# Substitutions in a minibinder against acyl carrier protein

The target is a bacterial acyl carrier protein.

Target sequence: MNAKTPPPTDEELLQGIAEVARQHLDFDGELTMDTPLIEAMKLDSLRLLTLVVELEDRFLVCLEEGDEDGVETVGDLVAVLRSRLA

Starting binder sequence: SEFLERWRDFSERERERLMERVRRRLRAVLFVFRIMRFDEDDREAVKEIIVERLKDILREFGLDDVSEEAVEEVADRILDRYIERIERERRQ

The two are predicted to dock like this:
């Protein structure tokens, strides 16, 4: 909650997801808010865990109970990250 | 073990803080396994991720001298507990 820098925009969160996917999952495809999360990045549970843990570290957030509800697209993941940054 | 010795020197409040920090930092594991099924072939890789998070927490609490073996044992127990919890949820 210490706001020394402005919170990331949706575009910055999306770019962070893309960078983590490139660096840790070897995925170089384009990501948009509507991109199907699992199918587009060919995630299995380990790859998804790697993605989520790296995003928590990058944006300094912790996921909460129930955050998994309704997560289908990259945009849904962006919304989860944004909700934990507030 | 050396972890248990250090643990006993903590006040009850400090122990509760440590356990709550662990639960918060490892919720990502539950997040993922509620979306996608855990595969036992991935156990060691998943455990390594848990171990790294536990080591970060231990450093926050001044317990960075706890052995790797002790951290791995705790990571195994946490992972087993989470798998059992998820399996229980799915049987309902």
């Amino acid at each position: 909650m210490n706001a020394k820098t402005p919170p990331p925009t949706d575009e910055e969160l999306l770019q962070g997801i893309a960078e983590v996917a490139r660096q840790h999952l070897d995925f170089d495809g384009e990501l948009t808010m509507d991109t199907p999360l699992i199918e587009a990045m060919k995630l299995d549970s380990l790859r998804l865990l790697t993605l989520v843990v790296e995003l928590e570290d990058r944006f300094l957030v912790c996921l909460e109970e129930g955050d998994e509800d309704g997560v289908e697209t990259v945009g849904d993941l962006v919304a989860v990250l944004r909700s934990r940054l507030a | 073990s050396e972890f248990l010795e250090r643990w006993r020197d903590f006040s009850e409040r400090e122990r509760e803080r440590l356990m709550e920090r662990v639960r918060r930092r490892l919720r990502a594991v539950l997040f993922v396994f509620r979306i996608m099924r855990f595969d036992e072939d991935d156990r060691e890789a998943v455990k390594e991720i848990i171990v790294e998070r536990l080591k970060d927490i231990l450093r926050e609490f001044g317990l960075d001298d706890v052995s790797e073996e002790a951290v791995e044992e705790v990571a195994d127990r946490i992972l087993d507990r989470y798998i059992e919890r998820i399996e229980r949820e799915r049987r309902q």

All structures and outcomes here come from computed predictions, not from measurements.

## Mutant 1

With p.Arg25Lys + p.Leu30Phe + p.Phe33Tyr + p.Arg34Gln, predicted affinity decreases sharply relative to the starting binder, which serves as the template. No reliable binding arrangement emerges, so only the old contacts can guide us.

On binder helix 2, Arg25 forms a salt bridge with target Asp57, Leu30 grazes target Glu65, Phe33 rests against target Ser45, and Arg34 pairs with target Glu65 and Glu68. Glutamine cannot supply arginine's charge, which may matter, but the other substitutions could also contribute.

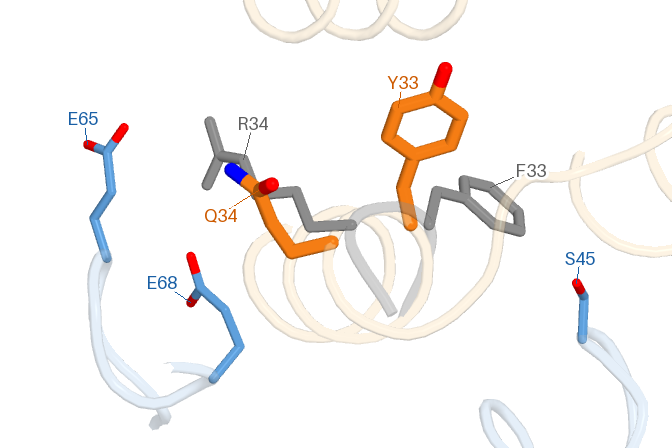
Binder p.Arg34Gln and p.Phe33Tyr near target Ser45, Glu65 and Glu68, with old side chains gray, new ones orange and target residues blue. Only one of the repeated predictions is pictured each time, with dashes for its possible hydrogen bonds; the description keeps to bonds found in a majority of the models.

## Mutant 2

The combination p.Arg24Tyr + p.Leu30Phe + p.Arg34Gly + p.Arg37Lys is strongly disfavored by the calculation. In the template, binder Arg24 lies against target Cys62, and loop residue Arg37 makes a backbone hydrogen bond to target Ser45. Glycine at binder position 34 removes the charge facing the target's glutamates and tends to loosen helices. The mutant's placement is too uncertain to test that explanation.

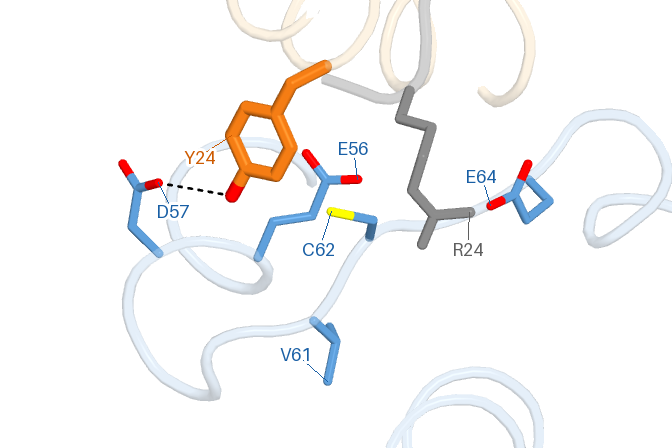
Binder p.Arg24Tyr beside target Glu56, Asp57, Cys62 and Glu64.

## Mutant 3

The pair p.Arg34Ile + p.Met36Val ranks far lower than the template and yields no dependable model of the complex. Binder Met36, in the loop after helix 2, nestles among target Ile38, Leu43, Asp44, Ser45 and Leu48. Valine may be too short to fill that space, while isoleucine at binder position 34 cannot form salt bridges.

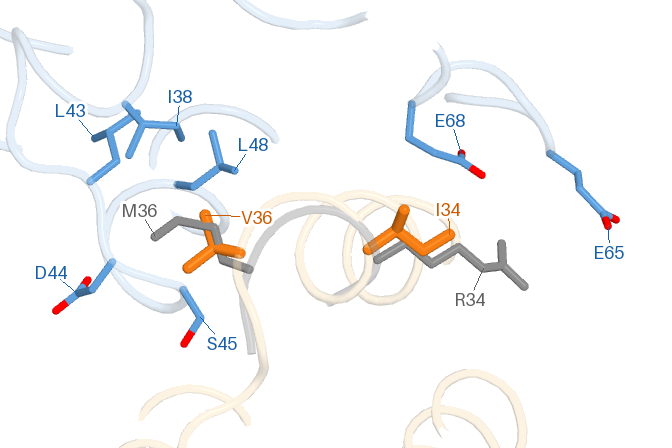
Binder p.Met36Val and p.Arg34Ile with target Ile38, Leu43, Leu48, Glu65 and Glu68.

## Mutant 4

Introducing p.Arg34Asn + p.Ile35Pro is predicted to be severely damaging. Binder Ile35 normally presses against target Leu48, Glu68 and Val71. Proline lacks a backbone amide hydrogen and could distort the end of helix 2, just where asparagine removes a positive charge. How this mutant would sit on the target is unresolved.

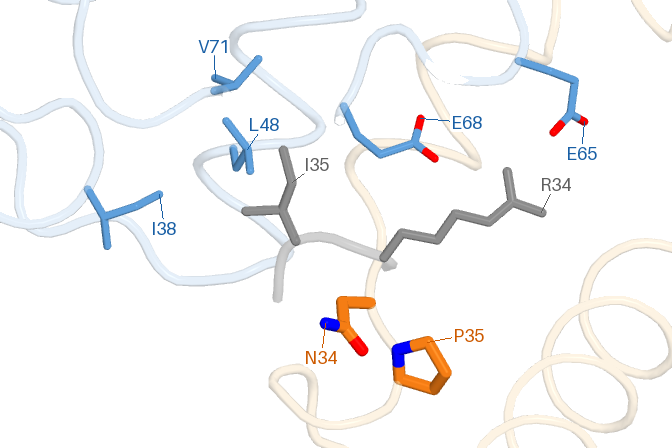
Binder p.Ile35Pro and p.Arg34Asn, superimposed on the template's pose, near target Leu48, Glu65, Glu68 and Val71.

## Mutant 5

For p.Ala28Gly + p.Arg34His + p.Ala45Tyr + p.Ile49Thr, the ranking is much worse, with no trustworthy docking position. Binder Ala28 skims the target around Val52. On binder helix 3, Ala45 meets target Leu46, and Ile49 covers target Leu49 and Val53. Tyrosine could crowd this surface and threonine offers it less hydrocarbon, while the mostly neutral histidine is a doubtful partner for glutamates.

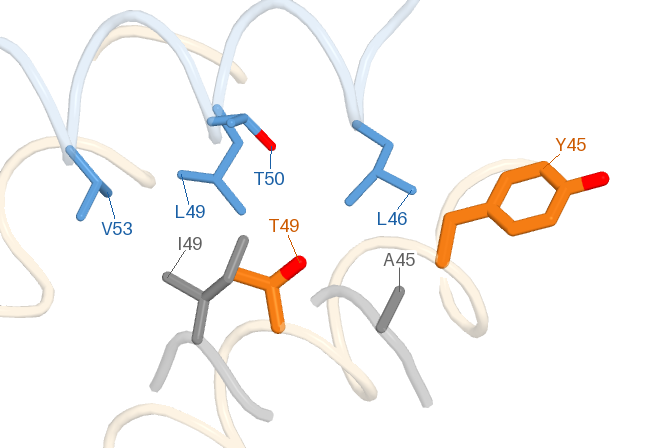
Binder p.Ile49Thr and p.Ala45Tyr facing target Leu46, Leu49, Thr50 and Val53.

## Mutant 6

Predicted affinity falls steeply with p.Asp42Tyr + p.Ile49Leu. On binder helix 3, Tyr42 replaces a like-charge encounter with target Asp44 by a hydrogen bond and packing, and still touches target Leu46. Binder Arg25 also gains a salt bridge to target Glu56.

However, binder Leu49 keeps target Leu49 but misses Val53, and binder Phe33 leaves target Ser45. Poorer packing may outweigh the polar gains, although neither substitution is tested alone.

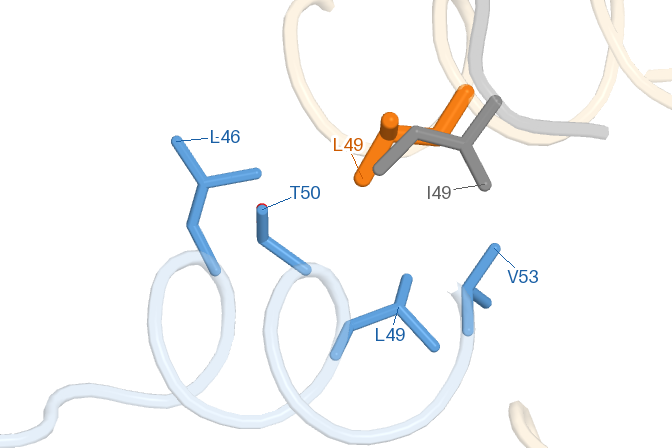
Binder p.Ile49Leu against target Leu46, Leu49, Thr50 and Val53.

## Mutant 7

The calculation heavily disfavors p.Phe31Thr + p.Asp39Ala. Binder Phe31, on helix 2, spans target Val52, Leu63, Asp67 and Glu68, whereas the smaller threonine reaches only Glu68. Binder Arg34 also loses its hold on Glu68, and binder Phe33 parts from target Ser45. Binder loop position 39 only brushes Ser45 before and after, so losing the aromatic ring is the likelier cause.

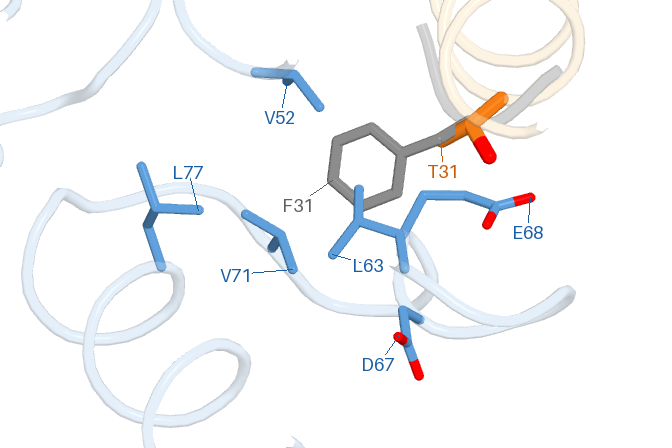
Binder p.Phe31Thr among target Val52, Leu63, Asp67 and Glu68.

## Mutant 8

Together, p.Asp42Ser + p.Arg53Pro rank far below the template. Binder Arg53, on helix 3, lies against target Val53, hydrogen-bonds to its backbone and forms salt bridges with target Glu56 and Asp57. Proline keeps none of this and may bend the helix. Binder Ser42 only grazes target Ser45 and Leu46.

Binder Phe33 and Met36 also lose their packing on target Ser45, and binder Ile49 loses target Val53. A new salt bridge from binder Arg24 to target Asp57 apparently cannot compensate.

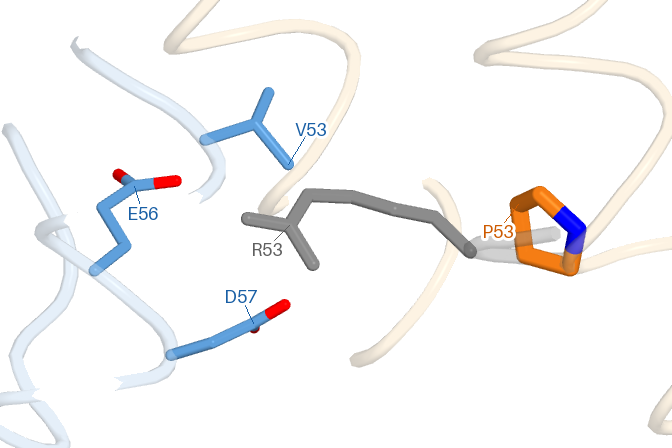
Binder p.Arg53Pro opposite target Val53, Glu56 and Asp57.

## Mutant 9

With p.Val32Ser + p.Arg53Ser, the predicted damage is severe, and the binder finds no convincing position. Binder Val32, on helix 2, sits against target Ser45, Leu48, Leu49 and Val52. A small polar serine seems ill suited to that largely hydrophobic patch, and serine at binder position 53 lacks the reach and charge to engage target Glu56 and Asp57.

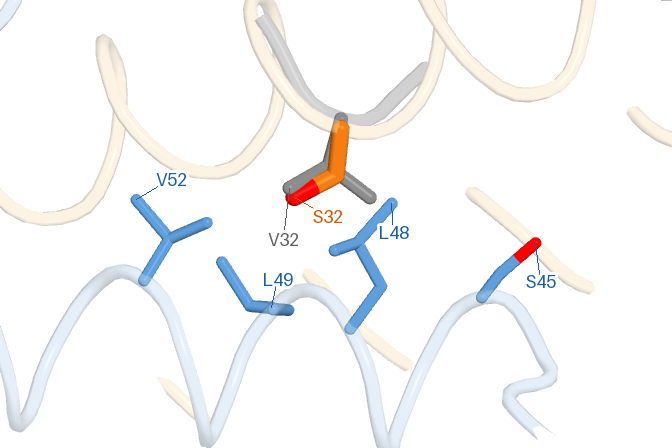
Binder p.Val32Ser beside target Ser45, Leu48, Leu49 and Val52.

## Mutant 10

The substitutions p.Arg25Lys + p.Ala45Ile bring a large decrease in predicted affinity. Lysine preserves the charge with which binder Arg25 meets target Asp57, but changes its reach and hydrogen-bonding geometry. Isoleucine may be too bulky where binder Ala45 meets target Leu46. The complex is modelled too uncertainly to distinguish these possibilities.

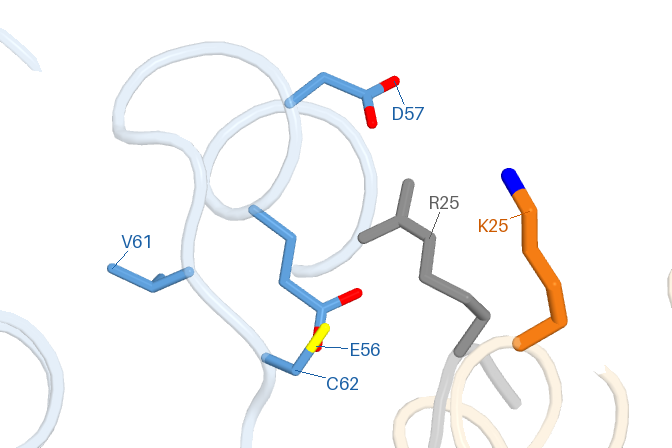
Binder p.Arg25Lys near target Glu56, Asp57, Val61 and Cys62.

## Mutant 11

The pair p.Arg37Met + p.Asp42Asn is predicted to be tolerated, ranking about level with the template. Binder Asn42 still leans on target Leu46 and removes the like charge near target Asp44. Meanwhile, binder Met37 lacks the former backbone hydrogen bond to target Ser45, and binder Phe33 no longer rests on that serine. Gains and losses may cancel, or each may be minor. The starting binder remains the template.

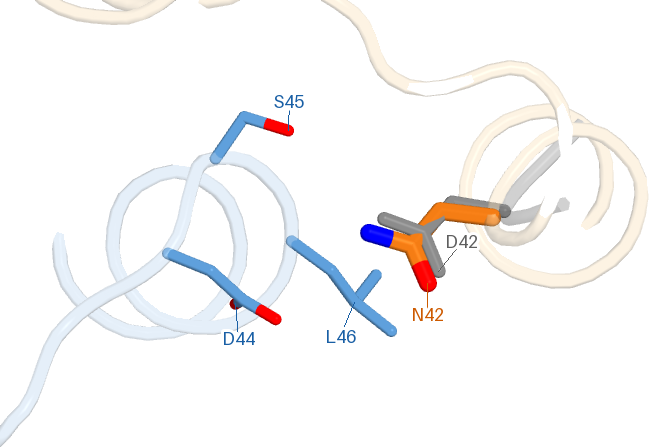
Binder p.Asp42Asn next to target Asp44, Ser45 and Leu46.

## Mutant 12

With p.Met36Ile + p.Ala45Gly, predicted affinity increases, and this mutant becomes the template. Binder Ile36 retains methionine's contacts with target Ile38, Leu43, Asp44, Ser45 and Leu48. Binder Gly45 has only a glancing contact with target Leu46, and binder Asp42 gains a hydrogen bond to target Ser45.

The branched, less flexible isoleucine may settle into its niche more readily, or glycine may let helix 3 approach more closely. Their contributions cannot be separated here.

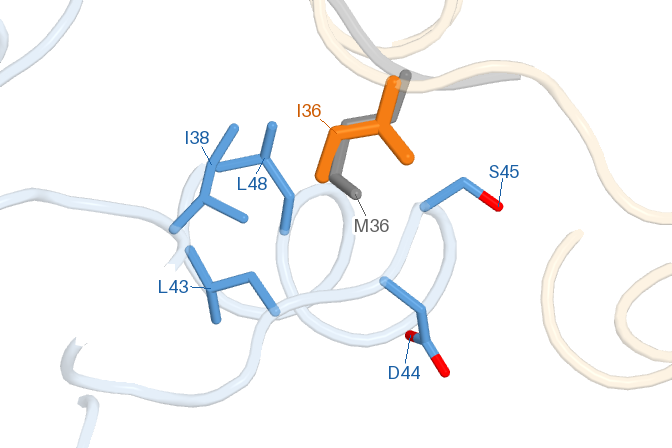
Binder p.Met36Ile among target Ile38, Leu43, Asp44, Ser45 and Leu48.

## Mutant 13

The set p.Phe31His + p.Phe33Tyr + p.Ile36Ser + p.Val46Phe ranks much worse than the new template, without a credible bound arrangement. Histidine and serine put polar groups where binder Phe31 and Ile36 cover hydrophobic target residues such as Leu63 and Leu48. Phenylalanine also adds considerable bulk where binder Val46, on helix 3, meets target Leu49. Any of these could upset the fit.

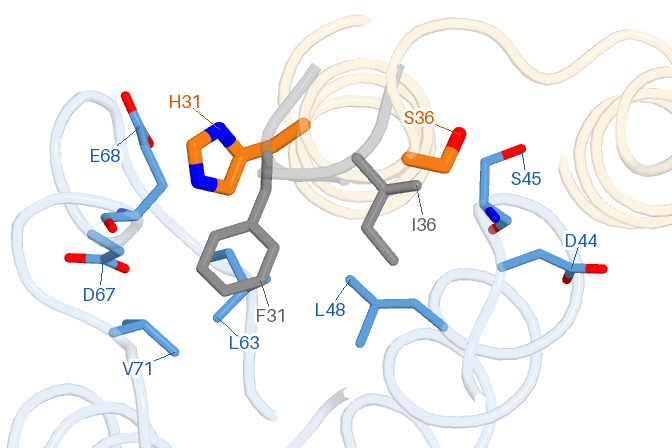
Binder p.Phe31His and p.Ile36Ser, overlaid on the template's pose, near target Ser45, Leu48, Leu63 and Glu68.

## Mutant 14

Combining p.Ala28Arg + p.Arg53Asn is predicted to be highly damaging. Where binder Ala28 only skimmed the surface, arginine lies along target Leu49, Val53 and Glu56 and forms a salt bridge with Glu56. Binder Val32 and Val46 also gain packing on target Val52 and Leu46, respectively.

Yet binder Asn53 makes no lasting contact, and binder Ile49 loses target Val53. An arginine on helix 2 seemingly cannot replace the one on helix 3, although the added bulk could itself be harmful.

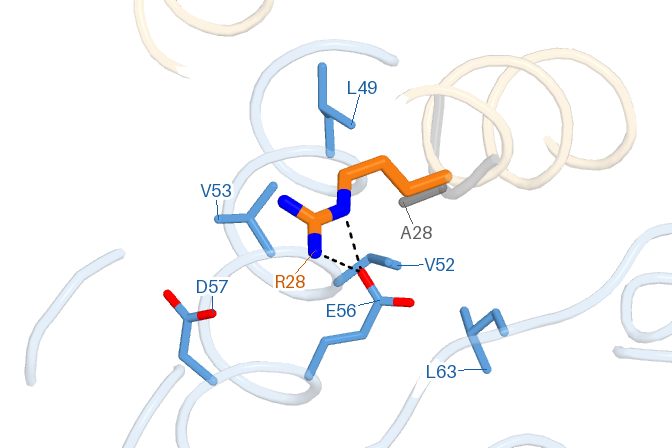
Binder p.Ala28Arg facing target Leu49, Val53, Glu56 and Asp57.

## Mutant 15

The mutant p.Ala28Gly + p.Arg34Lys ranks lower than the template. Binder Lys34 keeps the packing and salt bridge with target Glu68 but loses Glu65. Binder Gly28 no longer brushes target Val53 or Leu63, though binder Val32 gains target Val52. The retained charge may explain why the decline is milder than in earlier mutants that replace Arg34. The decline itself could reflect lysine's shorter reach or glycine's loosening of helix 2.

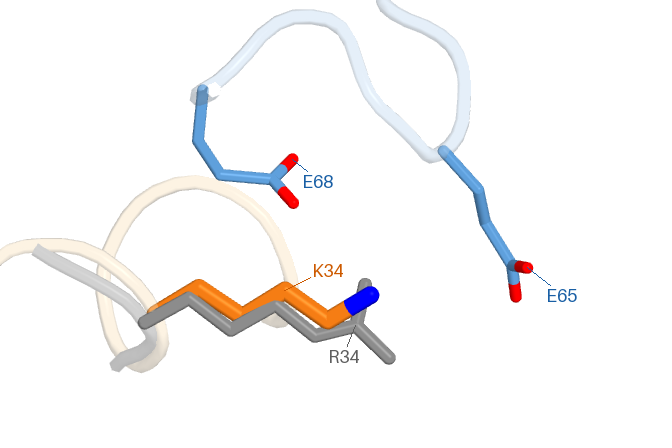
Binder p.Arg34Lys beside target Glu65 and Glu68.

## Mutant 16

Under p.Val32Ile + p.Arg34Asn + p.Ile36Phe + p.Arg53Asn, predicted affinity drops sharply and no binding mode is well supported. The asparagines remove binder charges that face target Glu65 and Glu68 on one side and Glu56 and Asp57 on the other. Binder positions 32 and 36 both grow beside target Leu48. Crowding there is possible, but the lost charges could suffice to explain the result.

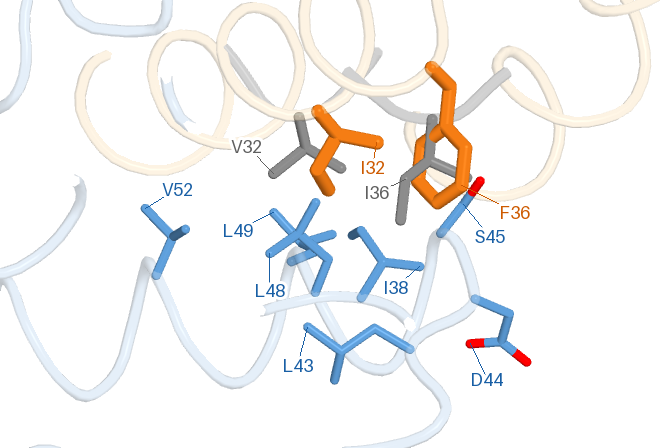
Binder p.Ile36Phe and p.Val32Ile with target Ile38, Leu43, Leu48, Leu49 and Val52.

## Mutant 17

The calculation strongly disfavors p.Arg24Asp + p.Phe33Val + p.Arg34Glu + p.Val46Thr and cannot place the mutant reliably. Two binder arginines become acidic, and Glu34 would be expected to repel target Glu65 and Glu68. Valine also shrinks the binder side chain resting on target Ser45, while threonine brings a hydroxyl toward target Leu49. Charge reversal is a plausible cause, but is not isolated.

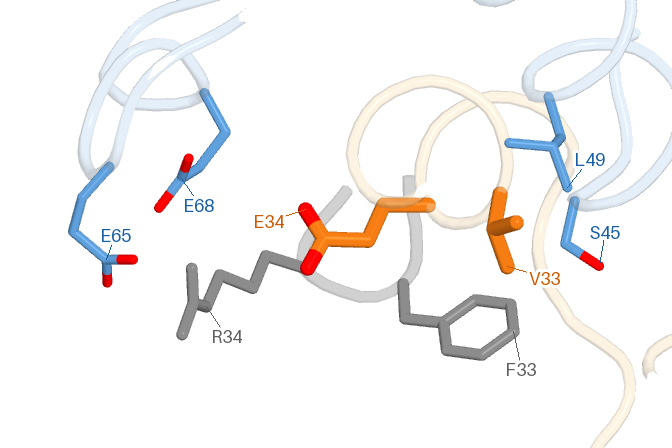
Binder p.Arg34Glu and p.Phe33Val, placed on the template's pose, near target Ser45, Leu49, Glu65 and Glu68.

## Mutant 18

With p.Ala28Arg + p.Arg34Gln + p.Phe38Met + p.Asp42His, the ranking is far lower and the bound geometry is uncertain. Binder loop residue Phe38 has only a light contact with target Ser45 to lose. More may be at stake in binder Arg34's salt bridges and binder Asp42's hydrogen bond to Ser45. Arginine at binder position 28 can be accommodated in mutant 14, so a clash cannot be assumed.

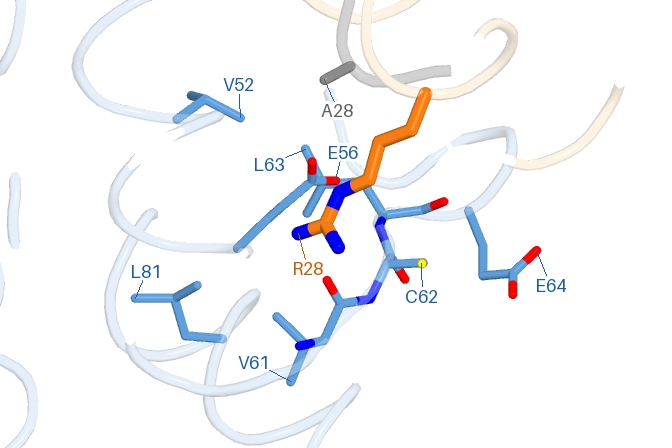
Binder p.Ala28Arg, superposed on the template's pose, near target Val52, Glu56, Cys62 and Leu63.

## Mutant 19

The combination p.Arg8Leu + p.Arg27Tyr + p.Val46Ile + p.Glu52Arg is predicted to be advantageous and becomes the template. On binder helix 2, Tyr27 gives up arginine's salt bridge with target Glu64, but lies across target Leu63, Glu64 and Glu65 and hydrogen-bonds to Glu68.

On binder helix 3, Ile46 keeps target Leu49 and extends to target Leu46, while Arg52 forms a salt bridge with target Glu54 where glutamate had no stable partner. Binder position 8, on helix 1, makes no persistent target contact in either form. Broader packing and better charge matching probably help, though no single substitution can take the credit.

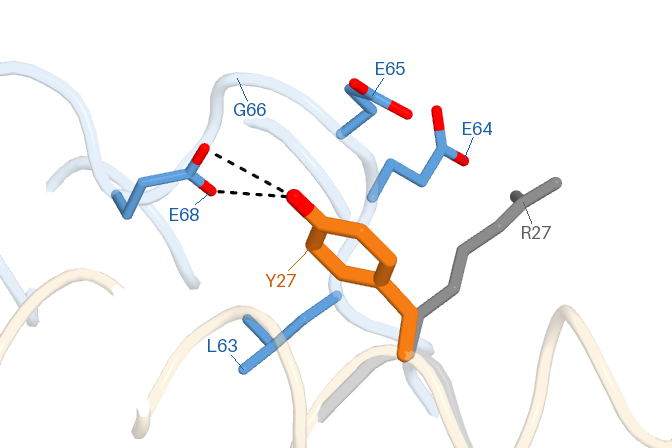
Binder p.Arg27Tyr along target Leu63, Glu64, Glu65 and Glu68.

## The final design

Mutant 19 is the best design overall, ranking above the start with a confidently modelled interface. It carries p.Arg8Leu + p.Arg27Tyr + p.Met36Ile + p.Ala45Gly + p.Val46Ile + p.Glu52Arg.

Final binder sequence: SEFLERWLDFSERERERLMERVRRRLYAVLFVFRIIRFDEDDREGIKEIIVRRLKDILREFGLDDVSEEAVEEVADRILDRYIERIERERRQ

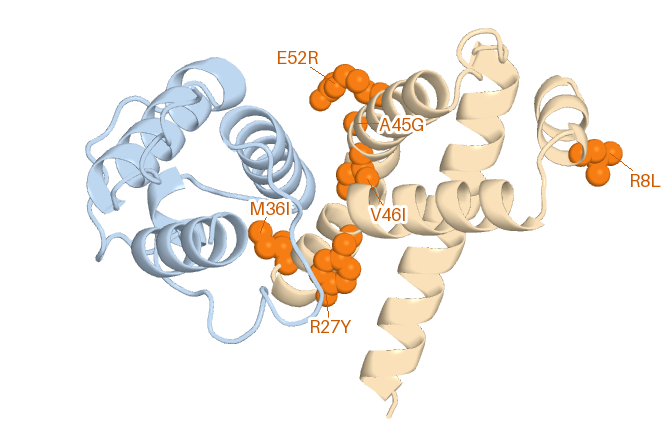
The final complex, with the target pale blue, the binder pale orange and side chains that differ from the start as orange spheres.

## What the predictions favor against this target

The predictions favor a closely fitted hydrophobic center. Binder Phe31 covers target Val52 and Leu63, while binder Val32, Ile35 and Ile36 gather around target Leu48. Binder Ile46 and Ile49 together cover target Leu46, Leu49 and Val53. At the edge, binder Tyr27 offers a ring for packing and a hydroxyl for target Glu68.

Around this center, the calculation favors binder arginines facing target acids: Arg25 with Asp57, Arg34 with Glu68, Arg52 with Glu54, and Arg53 with Glu56 and Asp57. Every mutant that replaces Arg34 or Arg53 ranks lower. Not every charge pair needs attention, however: the final design lacks the bridge from binder Arg34 to target Glu65 and keeps binder Asp42 near target Asp44.

The predictions argue against small or polar residues at binder positions 31, 32 and 36, bulk at position 45, proline in the contacting helices, and new acidic side chains facing the target's glutamates. Because every mutant combines substitutions, these preferences remain inferences about each position.